# Fv designs against a bacterial CHC2-type zinc finger protein

Target, a zinc finger CHC2-type domain-containing protein from Bacteria: MSLYFPAVWLDELRERADIIQVISAYVSLKKRGSKYVGLCPFHNEKTASFTVDADKQLYYCFGCKAGGSVIQFVMDIERMDFQEATKYLAEQFNIPLPKAQTPHPDELKRKSK

Starting design, an antibody Fv with heavy chain (H:) and light chain (L:), each numbered sequentially: VH: EVQLVQSGAEVKKPGASVKVSCKASGYTFTDSYSHWVRQAPGQGLEWMGRIRIKYVYINYAQKFQGRVTMTRDTSISTAYMELSRLRSDDTAVYYCARFTPDYWGQGTLVTVSS VL: QSVLTQPPSVSEAPRQRVTISCSGSSSDNNLIGLHWYQQLPGKAPKLLIYYNDKRDAGVSDRFSGSKSGTSASLAISGLQSEDEADYYCAALDEYLGAWVFGGGTKLTVL

Computed backbone of the complex, before any changes:
């Protein structure tokens, strides 16, 4: 079943899937001023450079420059594509999936491996 | 010192393929993405795709889907981009870049002429 | 098919301040983060700003970035002749997993 994710629905998902809550399942975060900091899960380091900005709902690593939204984090950490990561987050936050009435044009394309 | 060193310039005929290499040093190659971006003469930057090195997780730009292949060899810290069925409008400088992207290679000129 | 629109050129006198705009369409709600690159003539691009307002290591504090909604700006203060370059914005289309570059802006320092 191909799912179309309307922009309004994606915005709600991003608001409800709080990035601190999601990332805390993978990274031990400590509050440092206005940000949360921990060891990057994407590269080896001994000094914490992985930063999460709760206000902007973005993460970034000063060491390896990995970064993005909560959806991108799940894509990278769980090795999922956008649809898989989005469904994963919807399930975790009990967000009903949208009905598949208008297929997104990009859902007809195959991902390269 | 981070370095990305690309293979040399190439001249190709329409219909051929080209494979550009990008050798990385100064960081842990397997912890990163490698991006490929091209720039036609007098034109802007055009993203072609990226490969997550450790897991071989690839995103191609729609325009190049079916013609581009991105691979890597972790034993020599080298990423590759291969573009097939070349056309004259594929003439460009092809760049590799790491991570977000933050560091870029020197570029490889590929000229496609009949 | 996300698009980032930049003015083709801007110019300003030495020691002054210039801003370069970068705008996404209202239909591009999937665009997140905003990077800025400097490309000197004949050279590869160099990252200046990542994720809207973070300066890369070694980048002068004369460079700053900001973003509000689908609009972003790169500001360069204290203009110097070596700032003459092409400047590109870039963002991730999160739905496609694809990066998008703006068309570029040529900066001339008069």

The interfaces were generated by a model and the effects on binding were predicted by scoring them, so nothing here was measured.

## 1. H:Y33L and H:R52L

The starting design served as the first parent. The first substitution, H:Y33L in CDR-H1, replaced a tyrosine that hydrogen-bonded to target D76. The second, H:R52L in CDR-H2, replaced an arginine that only grazed target F42.

With the parent as the baseline, the pair was predicted to lower affinity for the target, and the parent was kept. The model could not place either leucine reliably. Leucine cannot hydrogen-bond through its side chain, so the loss of polar character near acidic D76 is a likely reason.

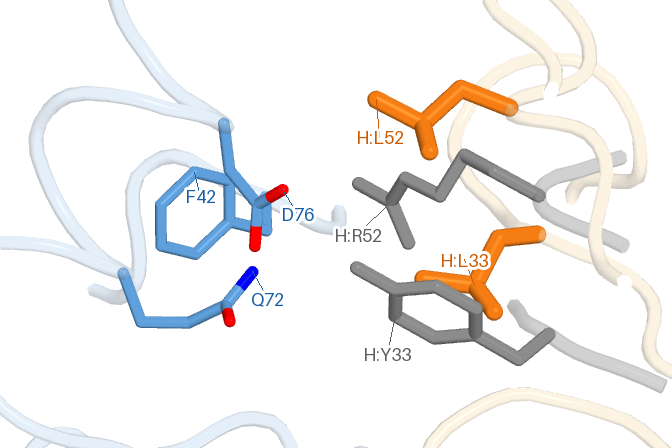
H:Y33L and H:R52L near target F42, Q72 and D76, with the old side chains in gray, the new ones in orange and the target's residues in blue. These views use one predicted model apiece and draw its polar contacts as dashes; only those that persist from model to model count as bonds in the text.

## 2. H:T100S and L:Y95R

H:T100 in CDR-H3 lay against target K65, and H:T100S trimmed it by one methyl group. L:Y95 in CDR-L3 lay against target F82 and H104 and hydrogen-bonded to E107. L:Y95R put a positive charge there.

The binder's grip on the target was predicted to tighten, and this design became the parent. H:S100 stayed against K65 and gained a hydrogen bond to its backbone. L:R95 kept only the F82 contact, while L:N29, which was not edited, now bonded to the backbone of target A7. Arginine's charge may suit the acidic E107 nearby, though no salt bridge was modelled at this stage.

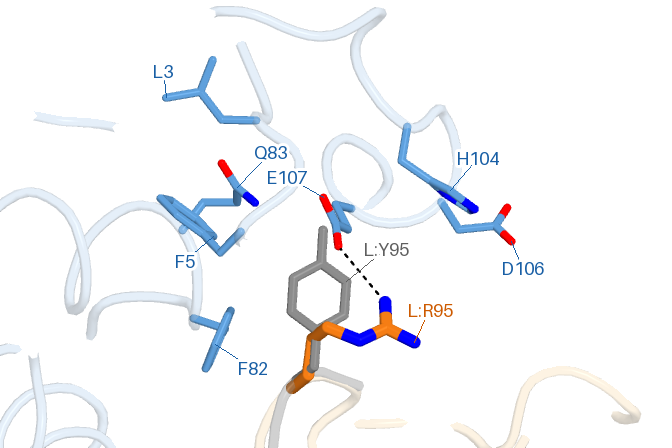
L:Y95R near target L3, F5, F82, Q83, H104, D106 and E107.

## 3. H:D31E and H:R52S

H:D31 in CDR-H1 rested on target H43 and hydrogen-bonded to the backbone of N44. H:D31E kept its charge and lengthened the side chain. H:R52S removed the arginine that grazed target F42.

With both substitutions in place, predicted binding fell, and the parent stood. H:E31 only brushed F42 and H43, and H:S52 found no steady partner. A new salt bridge from H:R50 to target D76 did not make up the difference. Charge was unchanged at 31, so the loss of arginine's charge and reach at 52 is one plausible cause.

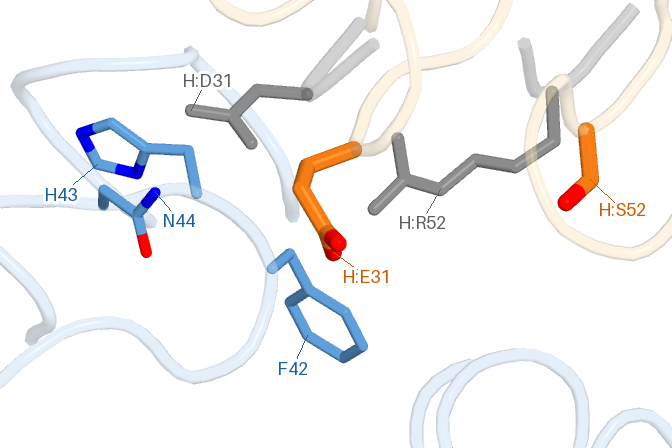
H:D31E and H:R52S near target F42, H43 and N44.

## 4. H:Y55D and L:D56E

H:Y55 in CDR-H2 lay against target R79, and H:Y55D exchanged its ring for a short acid. L:D56 in CDR-L2 formed a salt bridge with target K65, and L:D56E kept the charge on a longer side chain.

The pair was predicted to make the binder far more potent than the parent, and both substitutions were carried forward. H:D55 formed a salt bridge with R79, and its backbone hydrogen-bonded there too. L:E56 kept its salt bridge with K65. Pairing an acid with R79 probably helped, although the two changes were not tested apart.

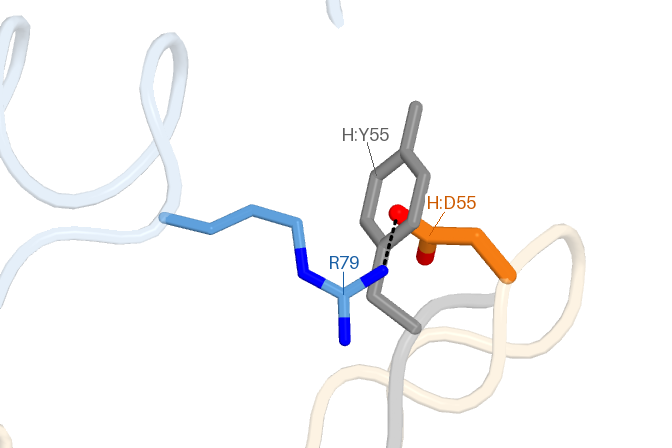
H:Y55D near target R79.

## 5. H:D55I and L:I32T

H:D55I took away the acid paired with target R79. L:I32T, in CDR-L1, replaced an isoleucine that sat on target G68 with a smaller, more polar residue.

This variant was expected to fall far short of the parent in binding the target, so the parent remained. H:I55 still lay against R79 but could not pair with its charge. L:T32 made only slight contact with target L58, G68 and S69. The lost salt bridge is the likeliest reason, with a possible share from the weaker contact at 32.

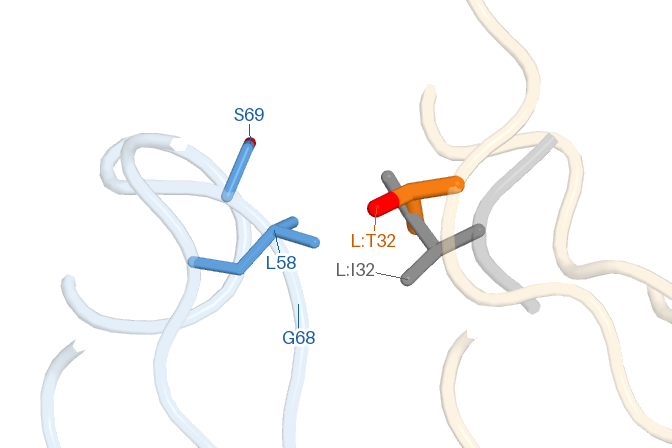
L:I32T near target L58, G68 and S69.

## 6. H:D31H and L:Y51W

In the parent, H:D31 rested on target H43 and N44 and hydrogen-bonded to N44. H:D31H replaced the acid with an aromatic ring. L:Y51 in CDR-L2 lay against target Y60, A66 and G67 and bonded to the backbones of K65 and G67. L:Y51W enlarged that ring.

The altered binder was predicted to hold on to the target about as tightly as the parent did, and the parent was retained. H:H31 kept both neighbors without the hydrogen bond. L:W51 reached G68 as well and kept the bond to K65, but not the one to G67. One aromatic residue probably stands in well for another at 51.

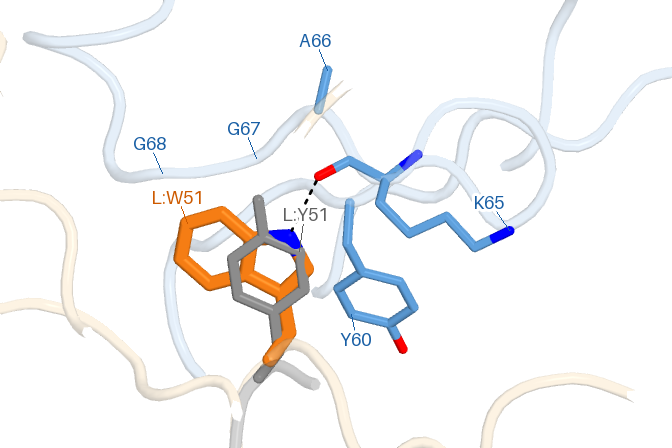
L:Y51W near target Y60, K65, A66, G67 and G68.

## 7. H:D102Y and L:R95V

H:D102 in CDR-H3 formed a salt bridge with target K65, and H:D102Y replaced it with a neutral ring. L:R95V swapped the arginine lying against target F82 for a small, greasy side chain.

Measured against the parent, the pair was predicted to lower affinity for the target by a large margin, and the parent stayed. Neither new side chain had a dependable position in the model. Both substitutions removed a charge, and tyrosine cannot replace the salt bridge with K65.

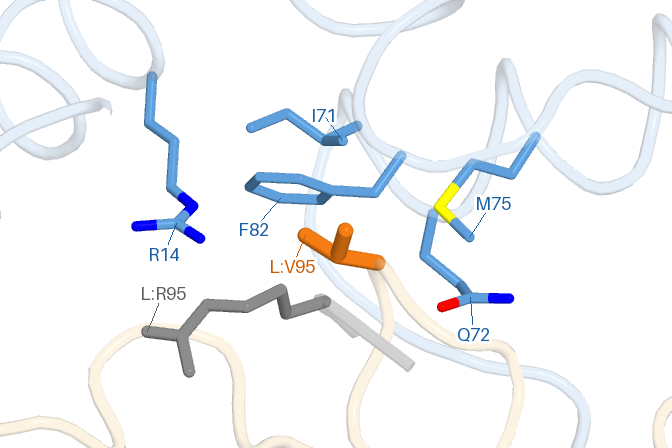
L:R95V, with the variant laid onto the earlier design's pose, near target R14, I71, Q72, M75 and F82.

## 8. H:R50S and L:E94G

H:R50 in CDR-H2 formed a salt bridge with target D76, which H:R50S gave up. L:E94 in CDR-L3 formed a salt bridge with target R14, hydrogen-bonded to S69 and lay against Q72. L:E94G removed that side chain altogether.

The binder's grip was predicted to loosen greatly, and the parent was kept. The model gave no trustworthy placement for either new residue. Two charge pairs were lost together, which probably explains much of the fall but does not divide it between the positions.

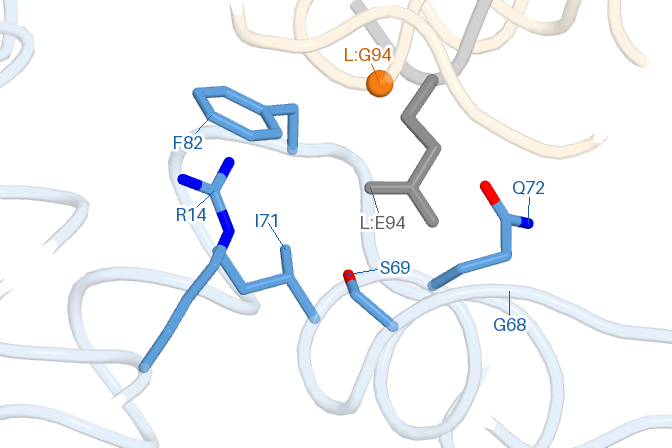
L:E94G near target R14, G68, S69, I71, Q72 and F82.

## 9. H:D102Y and L:E56D

H:D102Y was tried again, now beside L:E56D, which shortened an acid by one carbon. In the parent, both H:D102 and L:E56 formed salt bridges with target K65.

With these two in place, predicted binding dropped sharply, and the parent was unchanged. Neither new side chain could be positioned with confidence. Since L:E56D kept its charge, the loss of the acid at H:102 is the more likely cause.

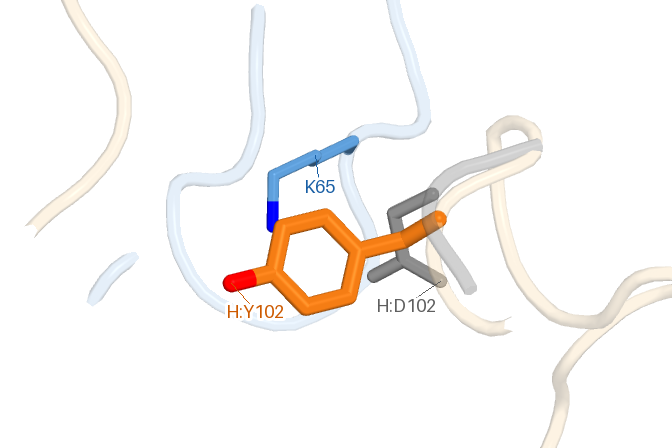
H:D102Y, with the variant laid onto the earlier design's pose, near target K65.

## 10. H:R52Q and L:I32Y

By this stage H:R52 hydrogen-bonded to the backbone of target D76, though it also sat near the like-charged R79. H:R52Q made it neutral and shorter. L:I32Y put a larger ring where isoleucine lay against target G68.

The pair was predicted to render the binder less potent than the parent, which was retained. H:Q52 had no steady contact. L:Y32 moved onto target R14, L58 and S69, so more neighbors at 32 did not bring a net gain. The lost bond from H:R52 is a reasonable explanation.

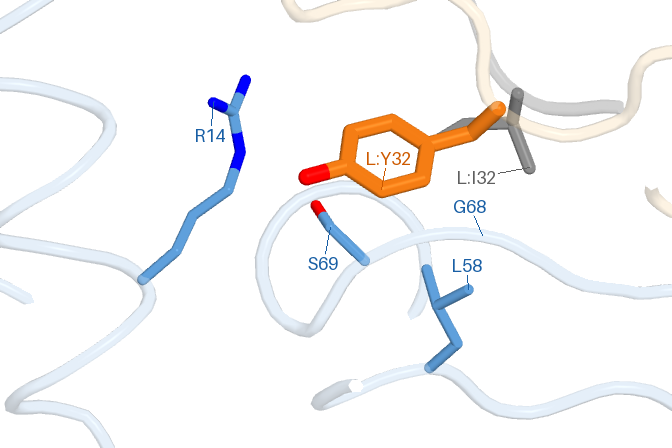
L:I32Y near target R14, L58, G68 and S69.

## 11. L:E56D and L:R95Y

L:E56D returned, this time with L:R95Y, which restored the starting tyrosine at 95. In the parent, L:E56 formed a salt bridge with target K65 and L:R95 lay against F82.

The variant was expected to fall short of the parent in binding the target, and the parent stood. L:D56 kept the salt bridge. L:Y95 touched F82 and R110 and hydrogen-bonded to E107, yet these contacts did not lift the prediction. Losing the positive charge near E107 may have counted against it.

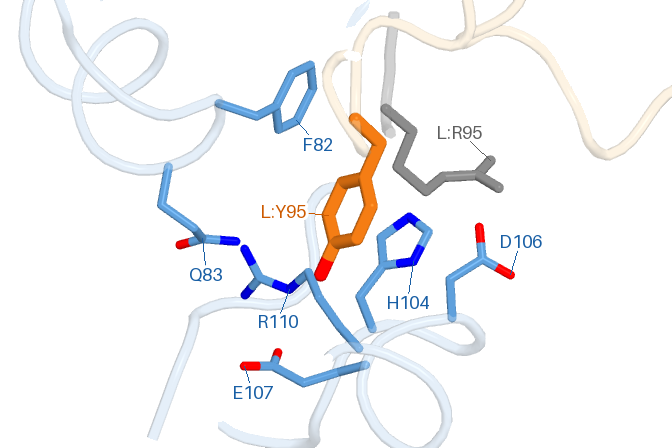
L:R95Y near target F82, Q83, H104, D106, E107 and R110.

## 12. H:S100L and L:Y50N

H:S100 lay against target K65, and H:S100L made it bulkier and greasier. L:Y50, a framework residue, covered target F62 and K65. L:Y50N replaced its ring with a small amide.

The binder was predicted to hold on to the target far more loosely than the parent did, so neither substitution was kept. H:L100 remained against K65. L:N50 touched and hydrogen-bonded to target Y60 instead, leaving F62. Loss of the aromatic contact with F62 is a likely contributor.

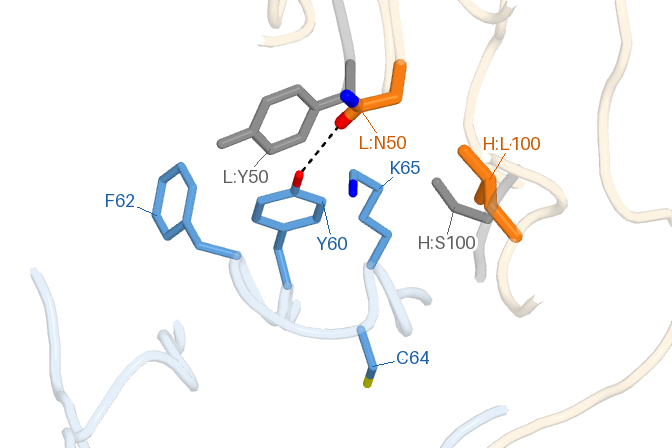
L:Y50N and H:S100L near target Y60, F62, C64 and K65.

## 13. H:D31G and L:Y51W

H:D31G removed the side chain that rested on target H43 and N44 and hydrogen-bonded to N44. L:Y51W again enlarged the ring lying against target Y60, A66 and G67.

Relative to the parent, the pair was predicted to keep affinity for the target at baseline, and the parent was retained. H:G31 bonded to N44 backbone to backbone, and L:W51 made the same contacts as in its earlier trial. The side chain at H:31 may therefore matter little, unless a gain at 51 hid a loss.

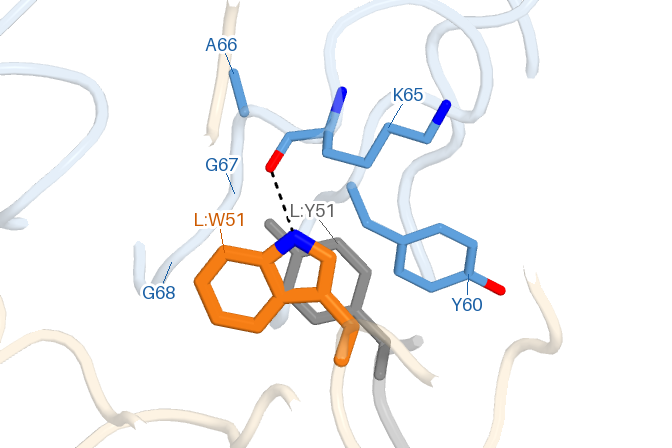
L:Y51W near target Y60, K65, A66, G67 and G68.

## 14. H:F99I and H:S100W

H:F99 in CDR-H3 lay against target C64, and H:F99I replaced its ring with a branched aliphatic chain. Next to it, H:S100W put a very large residue where serine met target K65.

The binder's grip on the target was predicted to loosen greatly, and the parent stayed. H:I99 shifted from C64 to K65, and H:W100 also lay against K65. L:Y51 lost its bond to the K65 backbone. The added bulk at 100 may have disturbed this crowded patch.

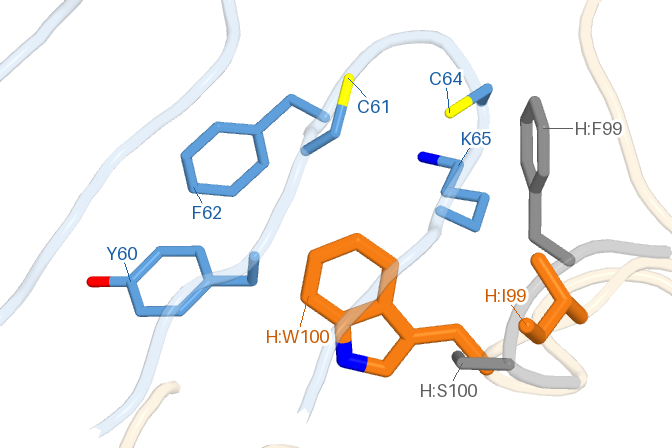
H:S100W and H:F99I, with the old binder laid onto the new pose, near target Y60, C61, F62, C64 and K65.

## 15. H:Y33K and L:G97N

In the parent, H:Y33 only skimmed target F42, and H:Y33K gave it a positive charge. L:G97 in CDR-L3 had slight contact with target M75, and L:G97N added a polar side chain.

With both in place, predicted binding rose, and this design became the parent. L:N97 hydrogen-bonded to target Q72, while H:K33 lightly touched D76. The salt bridge from H:R50 to D76 disappeared. The new bond to Q72 is the clearest candidate for the gain, but the pair was not separated.

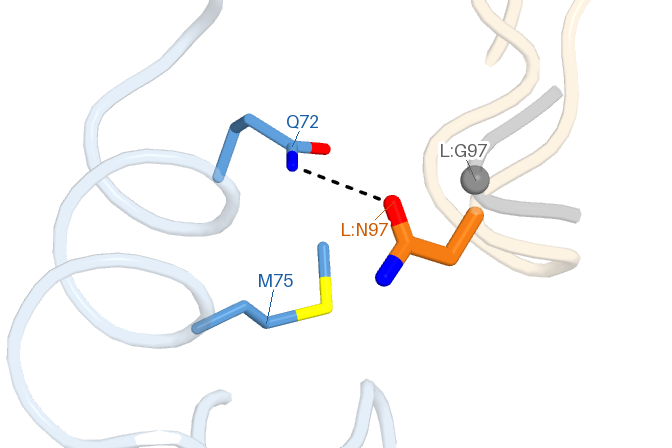
L:G97N near target Q72 and M75.

## 16. H:D31E and L:L92F

H:D31E was tried once more. H:D31 rested on target H43 and N44 and bonded to the N44 backbone. L:L92F, in CDR-L3, exchanged a leucine lying against target Q72 for an aromatic ring.

The pair was predicted to make the binder less potent than the parent, which was kept. Both new residues repeated the old contacts, so the edited positions do not explain the result. Elsewhere, L:N29 lost its contacts with target A7 and D11, which may be part of it.

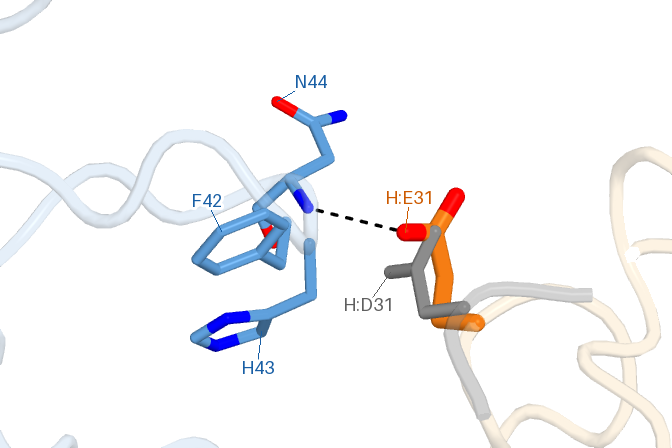
H:D31E near target F42, H43 and N44.

## Final design

The overall best was the design from trial 15, predicted to bind far better than the starting design. It carried H:Y33K, H:Y55D, H:T100S, L:D56E, L:Y95R and L:G97N: VH: EVQLVQSGAEVKKPGASVKVSCKASGYTFTDSKSHWVRQAPGQGLEWMGRIRIKDVYINYAQKFQGRVTMTRDTSISTAYMELSRLRSDDTAVYYCARFSPDYWGQGTLVTVSS VL: QSVLTQPPSVSEAPRQRVTISCSGSSSDNNLIGLHWYQQLPGKAPKLLIYYNDKREAGVSDRFSGSKSGTSASLAISGLQSEDEADYYCAALDERLNAWVFGGGTKLTVL

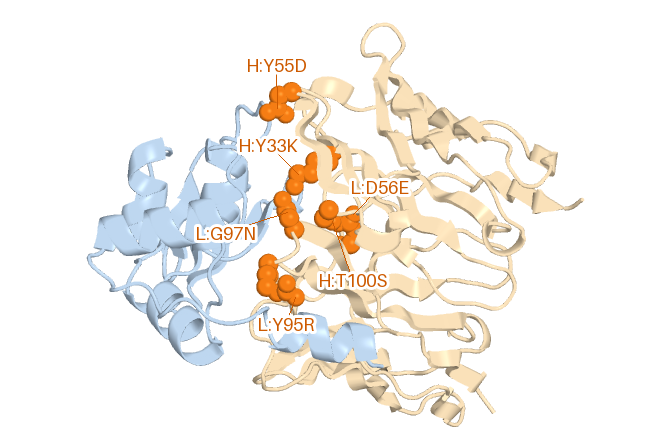
The whole final complex, with the target in pale blue, the binder in pale orange and the side chains that differ from the start as orange spheres.

## What this target wants from a binder

The predictions favored acids opposite the target's basic residues. H:D102 and L:E56 faced K65, H:D55 faced R79, and L:E94 faced R14. Replacing H:D102 with tyrosine came with a large predicted loss in both trials, and H:55 did best as an acid. At L:56, aspartate and glutamate both reached K65, so the better length remains unsettled.

Positive charge was favored at H:52 and L:95. Every neutral replacement at H:52 accompanied a loss, as did valine or tyrosine in place of arginine at L:95. In the final model, L:R95 formed a salt bridge with E107. Lysine at H:33 and asparagine at L:97 arrived together, so their shares are unknown.

Aromatic residues suited the surface around Y60, F62 and C64. L:51 accepted tyrosine or tryptophan, while L:Y50 and H:F99 are best kept. H:100 favored a small residue, as both bulky replacements fell badly, each alongside another change. H:31 tolerated histidine or glycine next to L:W51, but glutamate fell in both of its pairings for no clear reason.

The predictions therefore advise against neutralizing the acids that face K65, R79 and R14, against bulk at H:100, and against judging a substitution by its number of contacts alone.